The site on this gammaproteobacterial flavodoxin posed a mixed chemical problem: its helices expose hydrophobic side chains among many acidic ones, so a binder had to cover the nonpolar surface without leaving buried carboxylates unpaired.

Target sequence: MKKVVIVSGTVFGTSEEVAYAAEEMLQAQGIDVEYNNRVTYQQLAASEAEVLLVVTSTTGMGELPGALNVLVHELQDMPPQWAIKQGAIIALGDASYGETFCAGGEQVREMFAELGITELQPMLRLDGSATVTPELDAVPWIEQLISLLQA

Starting minibinder, 92 residues: HGLSPEEKRRASAYVDALLPIMKHALERLSPDLPEEIRQEKLAQIRRFHAQQKAAIERYSDLGVFSAEALAGAKELMEQINRQLNEARRAMQ

Modelled complex:
Amino acid sequence: MKKVVIVSGTVFGTSEEVAYAAEEMLQAQGIDVEYNNRVTYQQLAASEAEVLLVVTSTTGMGELPGALNVLVHELQDMPPQWAIKQGAIIALGDASYGETFCAGGEQVREMFAELGITELQPMLRLDGSATVTPELDAVPWIEQLISLLQA
Amino acid sequence: HGLSPEEKRRASAYVDALLPIMKHALERLSPDLPEEIRQEKLAQIRRFHAQQKAAIERYSDLGVFSAEALAGAKELMEQINRQLNEARRAMQ
């Protein structure tokens, strides 16, 4: 069974709600999962996880939220020697942002490509203008992710 | 024919995860949100709760739960229902 590490980046706390839902669903299926909303580069680089799940929002300027932005740049600048070869992305955005909609998630996907991390399924794009319960809306996508992890 | 043992385990685990997710969503309703947004969140959680109640009944008919697991799921569903009612009343 592959080990999953969850990393989140948030502006208003919404990504943490979605990451919590993912952690609960993965754990209930017996998948070894760890979510640390304050993970450092050193902790992540030393991880034995094989799968990286990123749950992130986008700032109004189209960037990743603060601490996650720093972490992603550190990973790009100092690619670690690790077991992570697969990943998945849940991107939270607001369609009213126009060209920056889910741009944070797009930046994570670019990092995945640079680090040789293969997406297990297409990135989920959650529109905050269309949903007030993204942690519930993500449930079907997380169920599909679990199916892919257990295949 | 019914569900395989593996399908039953997956279905039971799915129910086990969704109940705490709903409870957590209710506990994190912020009083700082506009009332219309809080009402919409509550309505969506209530719809999700009704869907899960129906799923638990279907899975029970398919033999997914031990008697103990079904009783636990029903108790947690009833706790969530009480919290939904309390949240609705607090908004009035």
């Amino acid at each position: 069974m592959k080990k999953v590490v969850i990393v989140s980046g948030t502006v208003f706390g919404t990504s943490e709600e979605v990451a919590y839902a993912a952690e609960e669903m993965l754990q209930a299926q017996g998948i070894d999962v760890e979510y640390n909303n304050r993970v450092t580069y050193q902790q992540l680089a030393a991880s034995e996880a094989e799968v990286l799940l990123v749950v992130t929002s986008t700032t109004g300027m189209g960037e990743l939220p603060g601490a996650l932005n720093v972490l992603v740049h550190e990973l790009q600048d100092m690619p670690p020697q690790w077991a992570i070869k697969q990943g998945a992305i849940i991107a939270l955005g607001d369609a009213s942002y126009g060209e920056t909609f889910c741009a944070g998630g797009e930046q994570v996907r670019e990092m995945f490509a640079e680090l040789g991390i293969t997406e297990l399924q297409p990135m989920l794009r959650l529109d905050g203008s269309a949903t007030v319960t993204p942690e519930l809306d993500a449930v079907p996508w997380i169920e599909q992710l679990i199916s892919l992890l257990q295949a | 024919h019914g569900l395989s043992p593996e399908e039953k385990r997956r279905a039971s685990a799915y129910v086990d995860a969704l109940l705490p997710i709903m409870k957590h969503a209710l506990e994190r309703l912020s009083p700082d949100l506009p009332e219309e947004i809080r009402q919409e969140k509550l309505a969506q959680i209530r719809r999700f709760h009704a869907q899960q109640k129906a799923a638990i009944e279907r899975y029970s008919d398919l033999g997914v739960f031990s008697a103990e697991a079904l009783a636990g799921a029903k108790e947690l569903m009833e706790q969530i229902n009480r919290q939904l009612n309390e949240a609705r009343r607090a908004m009035q």

All structures and binding effects here came from model predictions, and experiments might show something different. Each variant was made from the template, meaning the best design up to that point, and compared with it. Mutations always refer to the binder.

## Variant 1: R10E and R28K

Together, R10E and R28K were predicted to destabilize the complex severely. In the template's first helix, R10 hydrogen-bonded to target Q29 and Q150, and R28 formed a salt bridge with target E17. The variant had no reliable pose. Placing a carboxylate near an acidic surface may have hurt, as may shortening the cation.

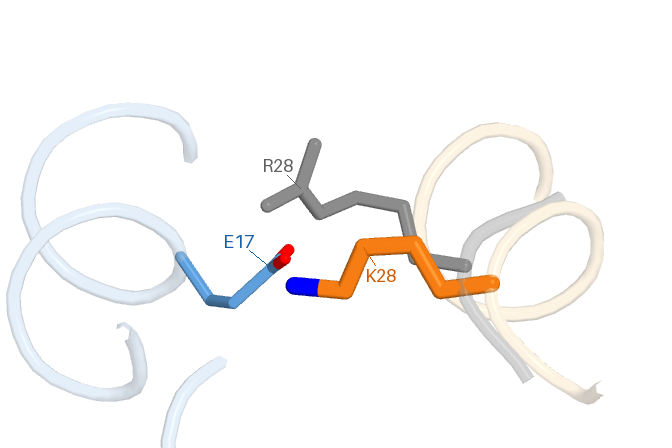
R28K overlaid on the template's pose near target E17, with the old side chain gray, the new one orange and target residues blue. Each close-up shows one of several predicted models, with close polar atoms joined by dashes; the text goes by what most predictions agree on, which may be fewer bonds.

## Variant 2: R28Q

With R28Q, the design was far less likely to bind, by the model, and could not be placed with confidence. Glutamine is shorter than arginine and neutral, so losing the salt bridge to target E17 was a plausible cause.

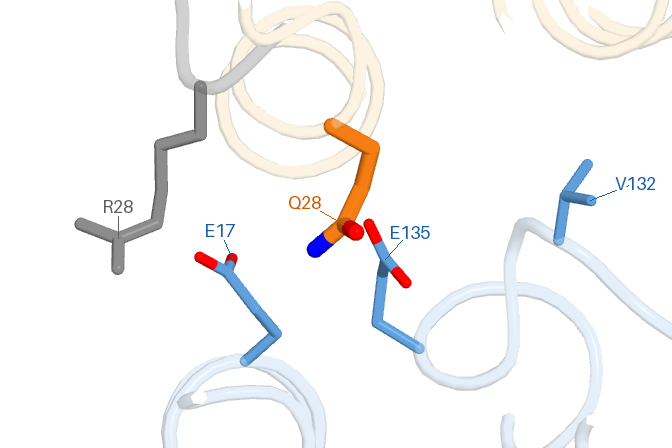
R28Q overlaid on the template's pose, with target E17, V132 and E135.

## Variant 3: R10T

The modelled interaction got much weaker with R10T, and no dependable pose emerged. Threonine probably could not reach target Q150 as arginine had, and its β-branched side chain is also less suited to a helix.

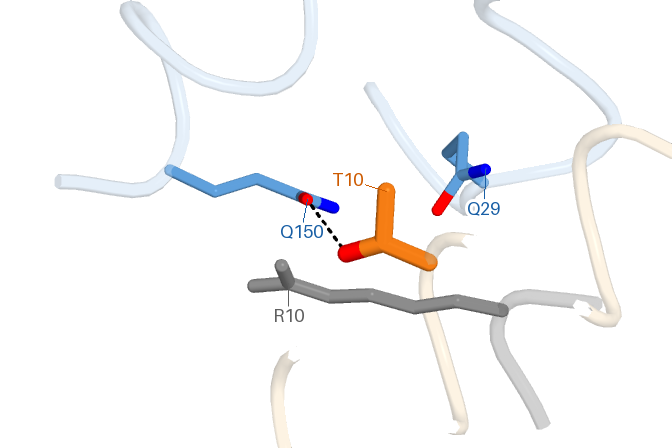
R10T beside target Q29 and Q150.

## Variant 4: I37E

I37E, in the second helix, was predicted to destabilize the complex greatly. The isoleucine had only grazed target V132 and the variant's pose was uncertain, so the contacts did not explain the loss. Repulsion from the acidic target was one possibility.

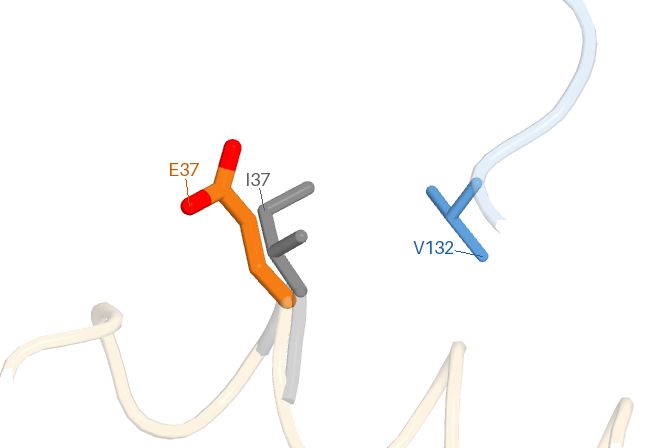
I37E overlaid on the template's pose near target V132.

## Variant 5: Y14F

Y14F left the modelled interaction about unchanged and was not kept. Phenylalanine lay against target M25, V139 and E143 just as tyrosine had, suggesting that the hydroxyl contributed little. Binder Q44 gained hydrogen bonds to the target's T131–T133 loop, without net benefit.

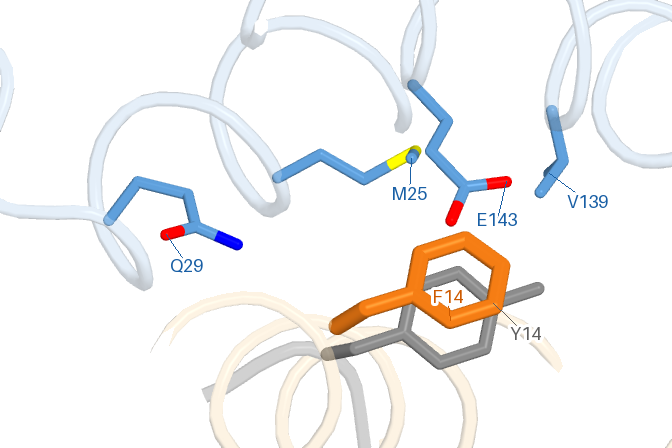
Y14F among target M25, Q29, V139 and E143.

## Variant 6: I21K and H24Y

By the model, I21K with H24Y made binding far less likely. Binder I21 had nestled against target A21, E24 and M25, while binder H24 hydrogen-bonded to target E17 and touched Y20. No convincing pose remained. Either a charge on a largely nonpolar patch or the bulkier ring could have been responsible.

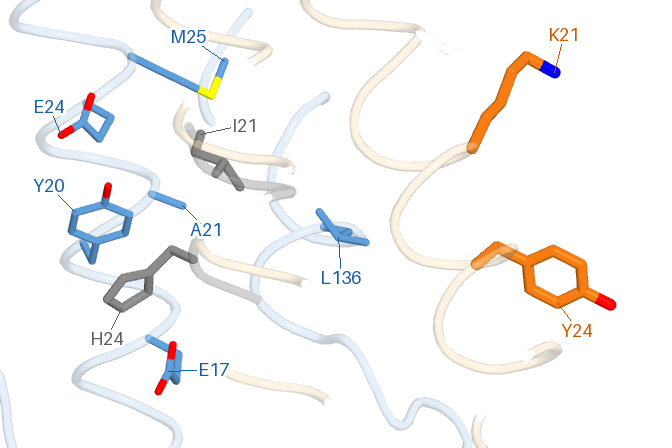
I21K and H24Y overlaid on the template's pose, with target E17, Y20, A21, E24 and M25.

## Variant 7: I21T

I21T alone sharply weakened the modelled interaction, leaving the binder's placement unresolved. Threonine keeps isoleucine's branching but is smaller and polar, so it probably covered target A21 and M25 less well.

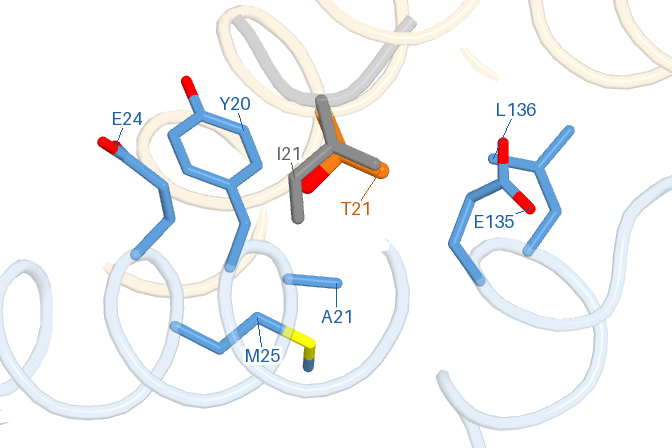
I21T overlaid on the template's pose, with target A21, E24, M25 and L136.

## Variant 8: A17L

A large destabilization was predicted for A17L. Binder A17 had sat directly against target M25, and the variant gave no trustworthy pose. The helices may approach too closely here to admit leucine, however well its chemistry matches methionine.

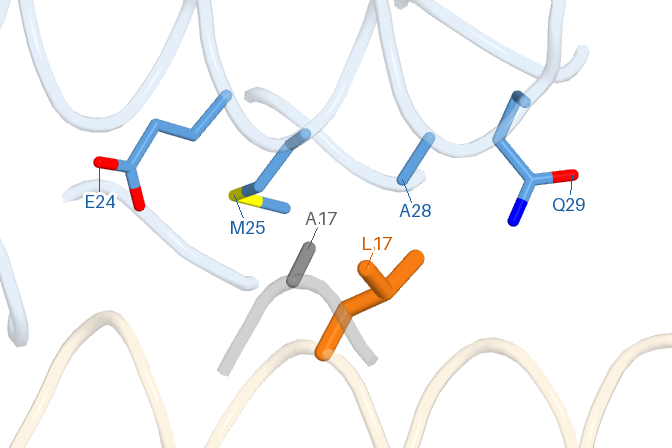
A17L near target E24, M25, A28 and Q29.

## Variant 9: I21Q and R28M

Combining I21Q and R28M made the design much less likely to bind, by the model, with no clear docking arrangement. One mutation put an amide where isoleucine had covered target A21 and M25, and the other removed the charge paired with target E17. Their costs could not be separated.

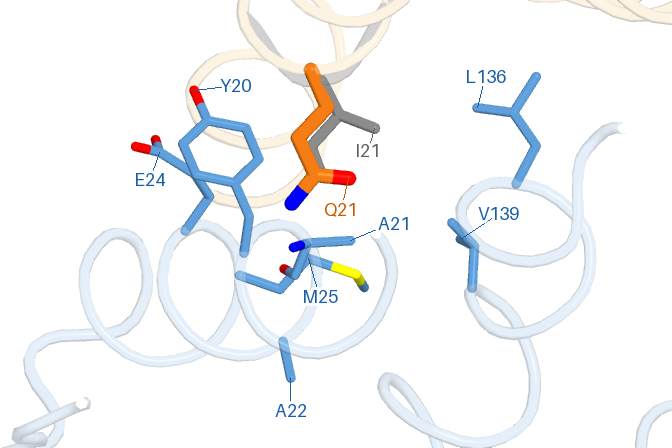
I21Q overlaid on the template's pose, with target A21, E24, M25 and L136.

## Variant 10: H24R

H24R was predicted to stabilize the complex and entered the template. Histidine's hydrogen bond to target E17 gave way to a salt bridge, and contact with target Y20 persisted. Arginine's length and dependable charge probably suited a carboxylate next to an aromatic ring. Binder P20 also met target E24, and binder Q44 hydrogen-bonded to the backbone of target T133.

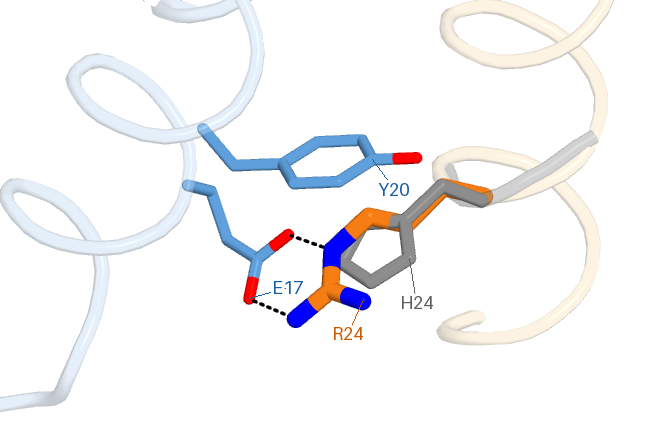
H24R with target E17 and Y20.

## Variant 11: I21M

With I21M, the modelled interaction became far weaker and the pose unreliable. Methionine is nonpolar, so hydrophobicity alone seemed insufficient. Taken with I21T, this suggested that the patch around target A21 needed both isoleucine's compact shape and its nonpolar character.

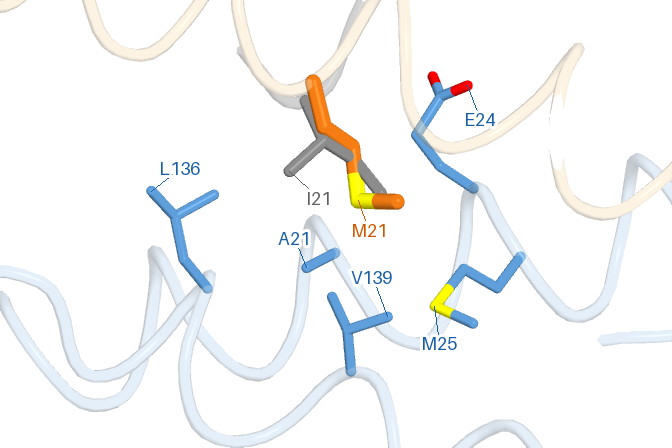
I21M overlaid on the template's pose, with target A21, E24, M25, L136 and V139.

## Variant 12: Y14Q

With Y14Q, the modelled interaction became far stronger, and this variant became the template. Tyrosine had rested on target M25, V139 and E143, whereas glutamine hydrogen-bonded to E143, and the binder shifted. Its I21 left target E24 and met E135 and L136, its R28 traded packing against target E17 for a hydrogen bond to the V132 backbone, and its R10 stopped leaning on target Q150. Since phenylalanine had changed little, replacing the ring with a slimmer polar group may have allowed a better fit.

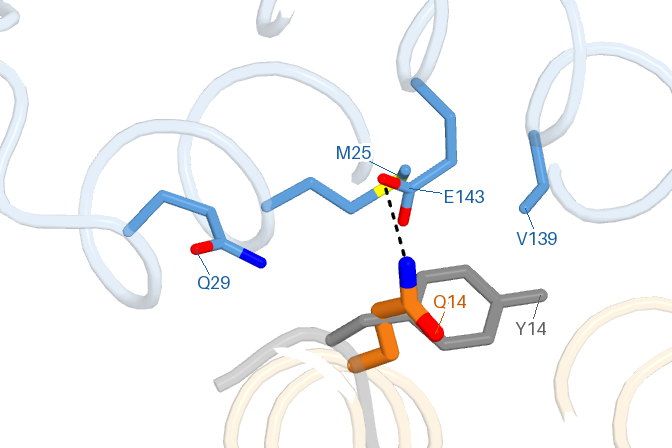
Y14Q among target M25, Q29, V139 and E143.

## Variant 13: A13Y and R24Y

The pair A13Y and R24Y was predicted to destabilize the complex heavily, and no credible pose was found. Tyrosine at binder position 13 may have crowded target A28, which alanine had touched, while tyrosine at 24 could not keep the salt bridge to target E17.

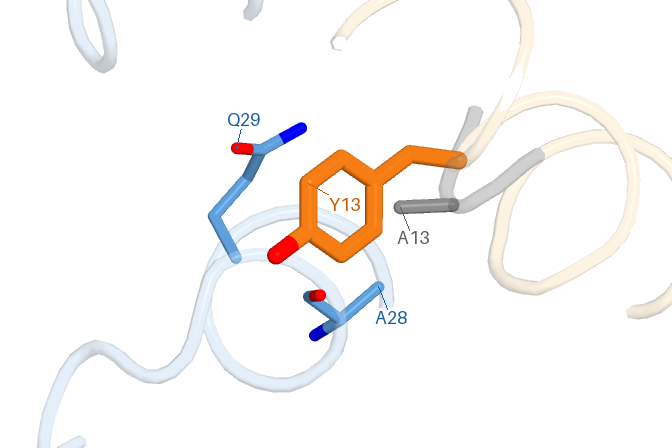
A13Y beside target A28 and Q29.

## Variant 14: A25M and L70F

A25M with L70F made binding more likely, by the model, and both were carried forward. Binder A25 had scarcely reached target T133 and E135, but methionine lay against both and against L136. In the third helix, F70 kept leucine's contacts with target V139 and P140 and exchanged L136 for E143. Binder R10 gained a salt bridge to target E143, while binder I21 returned to target E24 and left M25, E135 and L136. The larger side chains probably filled spare room, though neither could be credited alone.

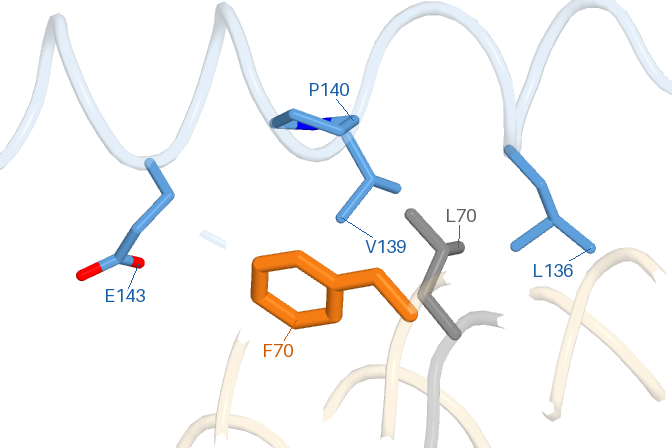
L70F with target L136, V139, P140 and E143.

## Variant 15: L18F and K74F

L18F plus K74F greatly weakened the modelled interaction. Binder F18 gained contact with target V139, but F74 only brushed the surface where lysine had hydrogen-bonded to target T133, lain against L136 and paired with D137. Binder R10 also lost its bonds to target Q29 and E143. The added aromatic surface apparently did not repay these polar losses.

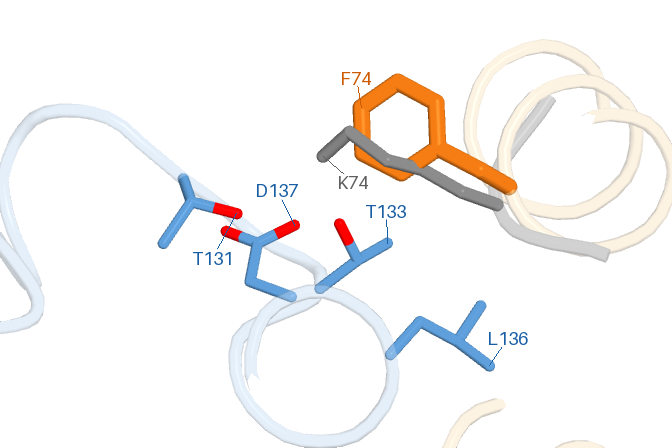
K74F near target T131, T133, L136 and D137.

## Variant 16: R10S and Q14Y

The model made binding far less likely for R10S with Q14Y, and offered no firm pose. Serine was probably too short to replace arginine's links to target Q29, E143 and Q150, and tyrosine displaced the glutamine bonded to target E143. Earlier single mutations suggested that both could have contributed.

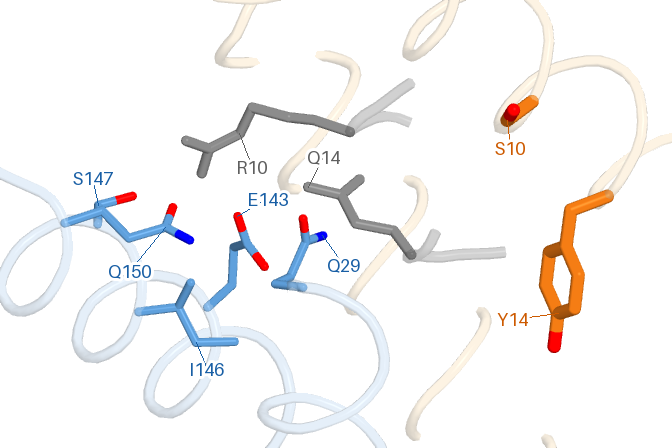
R10S and Q14Y overlaid on the template's pose, with target Q29, E143 and Q150.

## Variant 17: F70H

Predicted stability held roughly level with F70H, so the template kept phenylalanine. Histidine still covered target V139 and P140 and added a hydrogen bond to the L136 backbone. That gain may have been offset as binder R10 and Q14 lost their polar bonds to target E143.

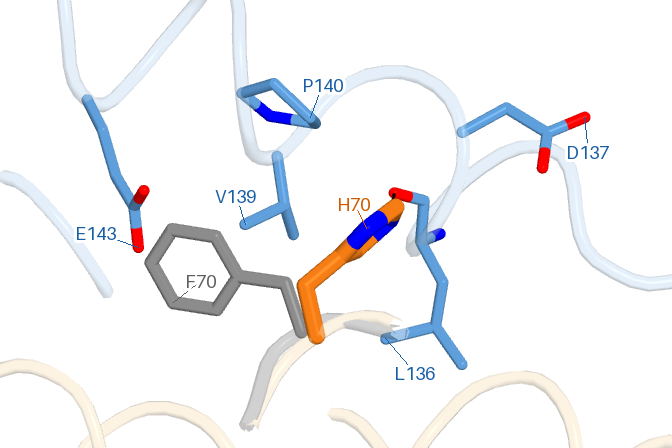
F70H with target L136, D137, V139, P140 and E143.

## Variant 18: P20R and R82A

P20R with R82A was about as likely to bind as the template, by the model, and neither was adopted. Binder R20 added a salt bridge to target E24, which proline had already touched, while binder R24 lost packing against target E17. Position 82 made no lasting contact either way. The new ion pair may have been too exposed to water to add much.

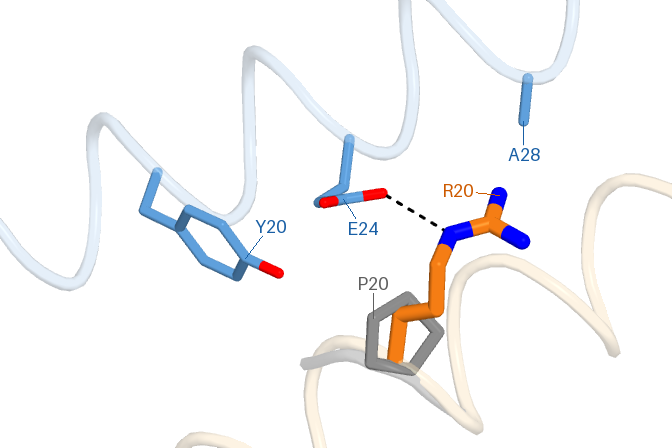
P20R beside target Y20, E24 and A28.

## The resulting design

The best design was variant 14, carrying Y14Q, H24R, A25M and L70F. Its modelled interaction was far stronger than the starting design's, and its interface was predicted with confidence.

Final sequence: HGLSPEEKRRASAQVDALLPIMKRMLERLSPDLPEEIRQEKLAQIRRFHAQQKAAIERYSDLGVFSAEAFAGAKELMEQINRQLNEARRAMQ

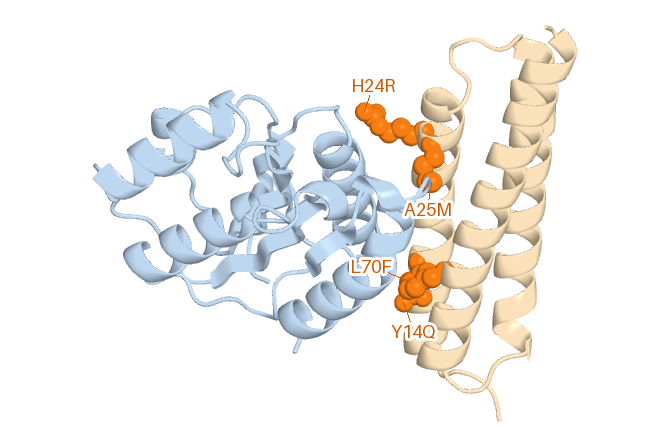
The final complex, with the target pale blue, the binder pale orange and side chains that differ from the start as orange spheres.

## What this target wanted

The predictions favored closely fitted nonpolar contacts surrounded by long polar side chains. On the binder's first helix, that meant alanine at 13 and 17 against target A28 and M25, and isoleucine at 21 against target A21 and E24. Larger residues fitted at 25 and 70, with methionine against target L136 and a ring over target V139 and P140.

Around these, the favored design gave target carboxylates partners: binder R10 and Q14 for E143, R24 for E17, R28 for E135 and K74 for D137. An extra salt bridge to target E24 brought no evident gain. The predictions argued against shortening or neutralizing R10 and R28, enlarging A17, replacing I21 or making position 37 acidic. Aromatic residues at binder positions 13, 18, 24 and 74 also fared badly, although they were tried only in pairs.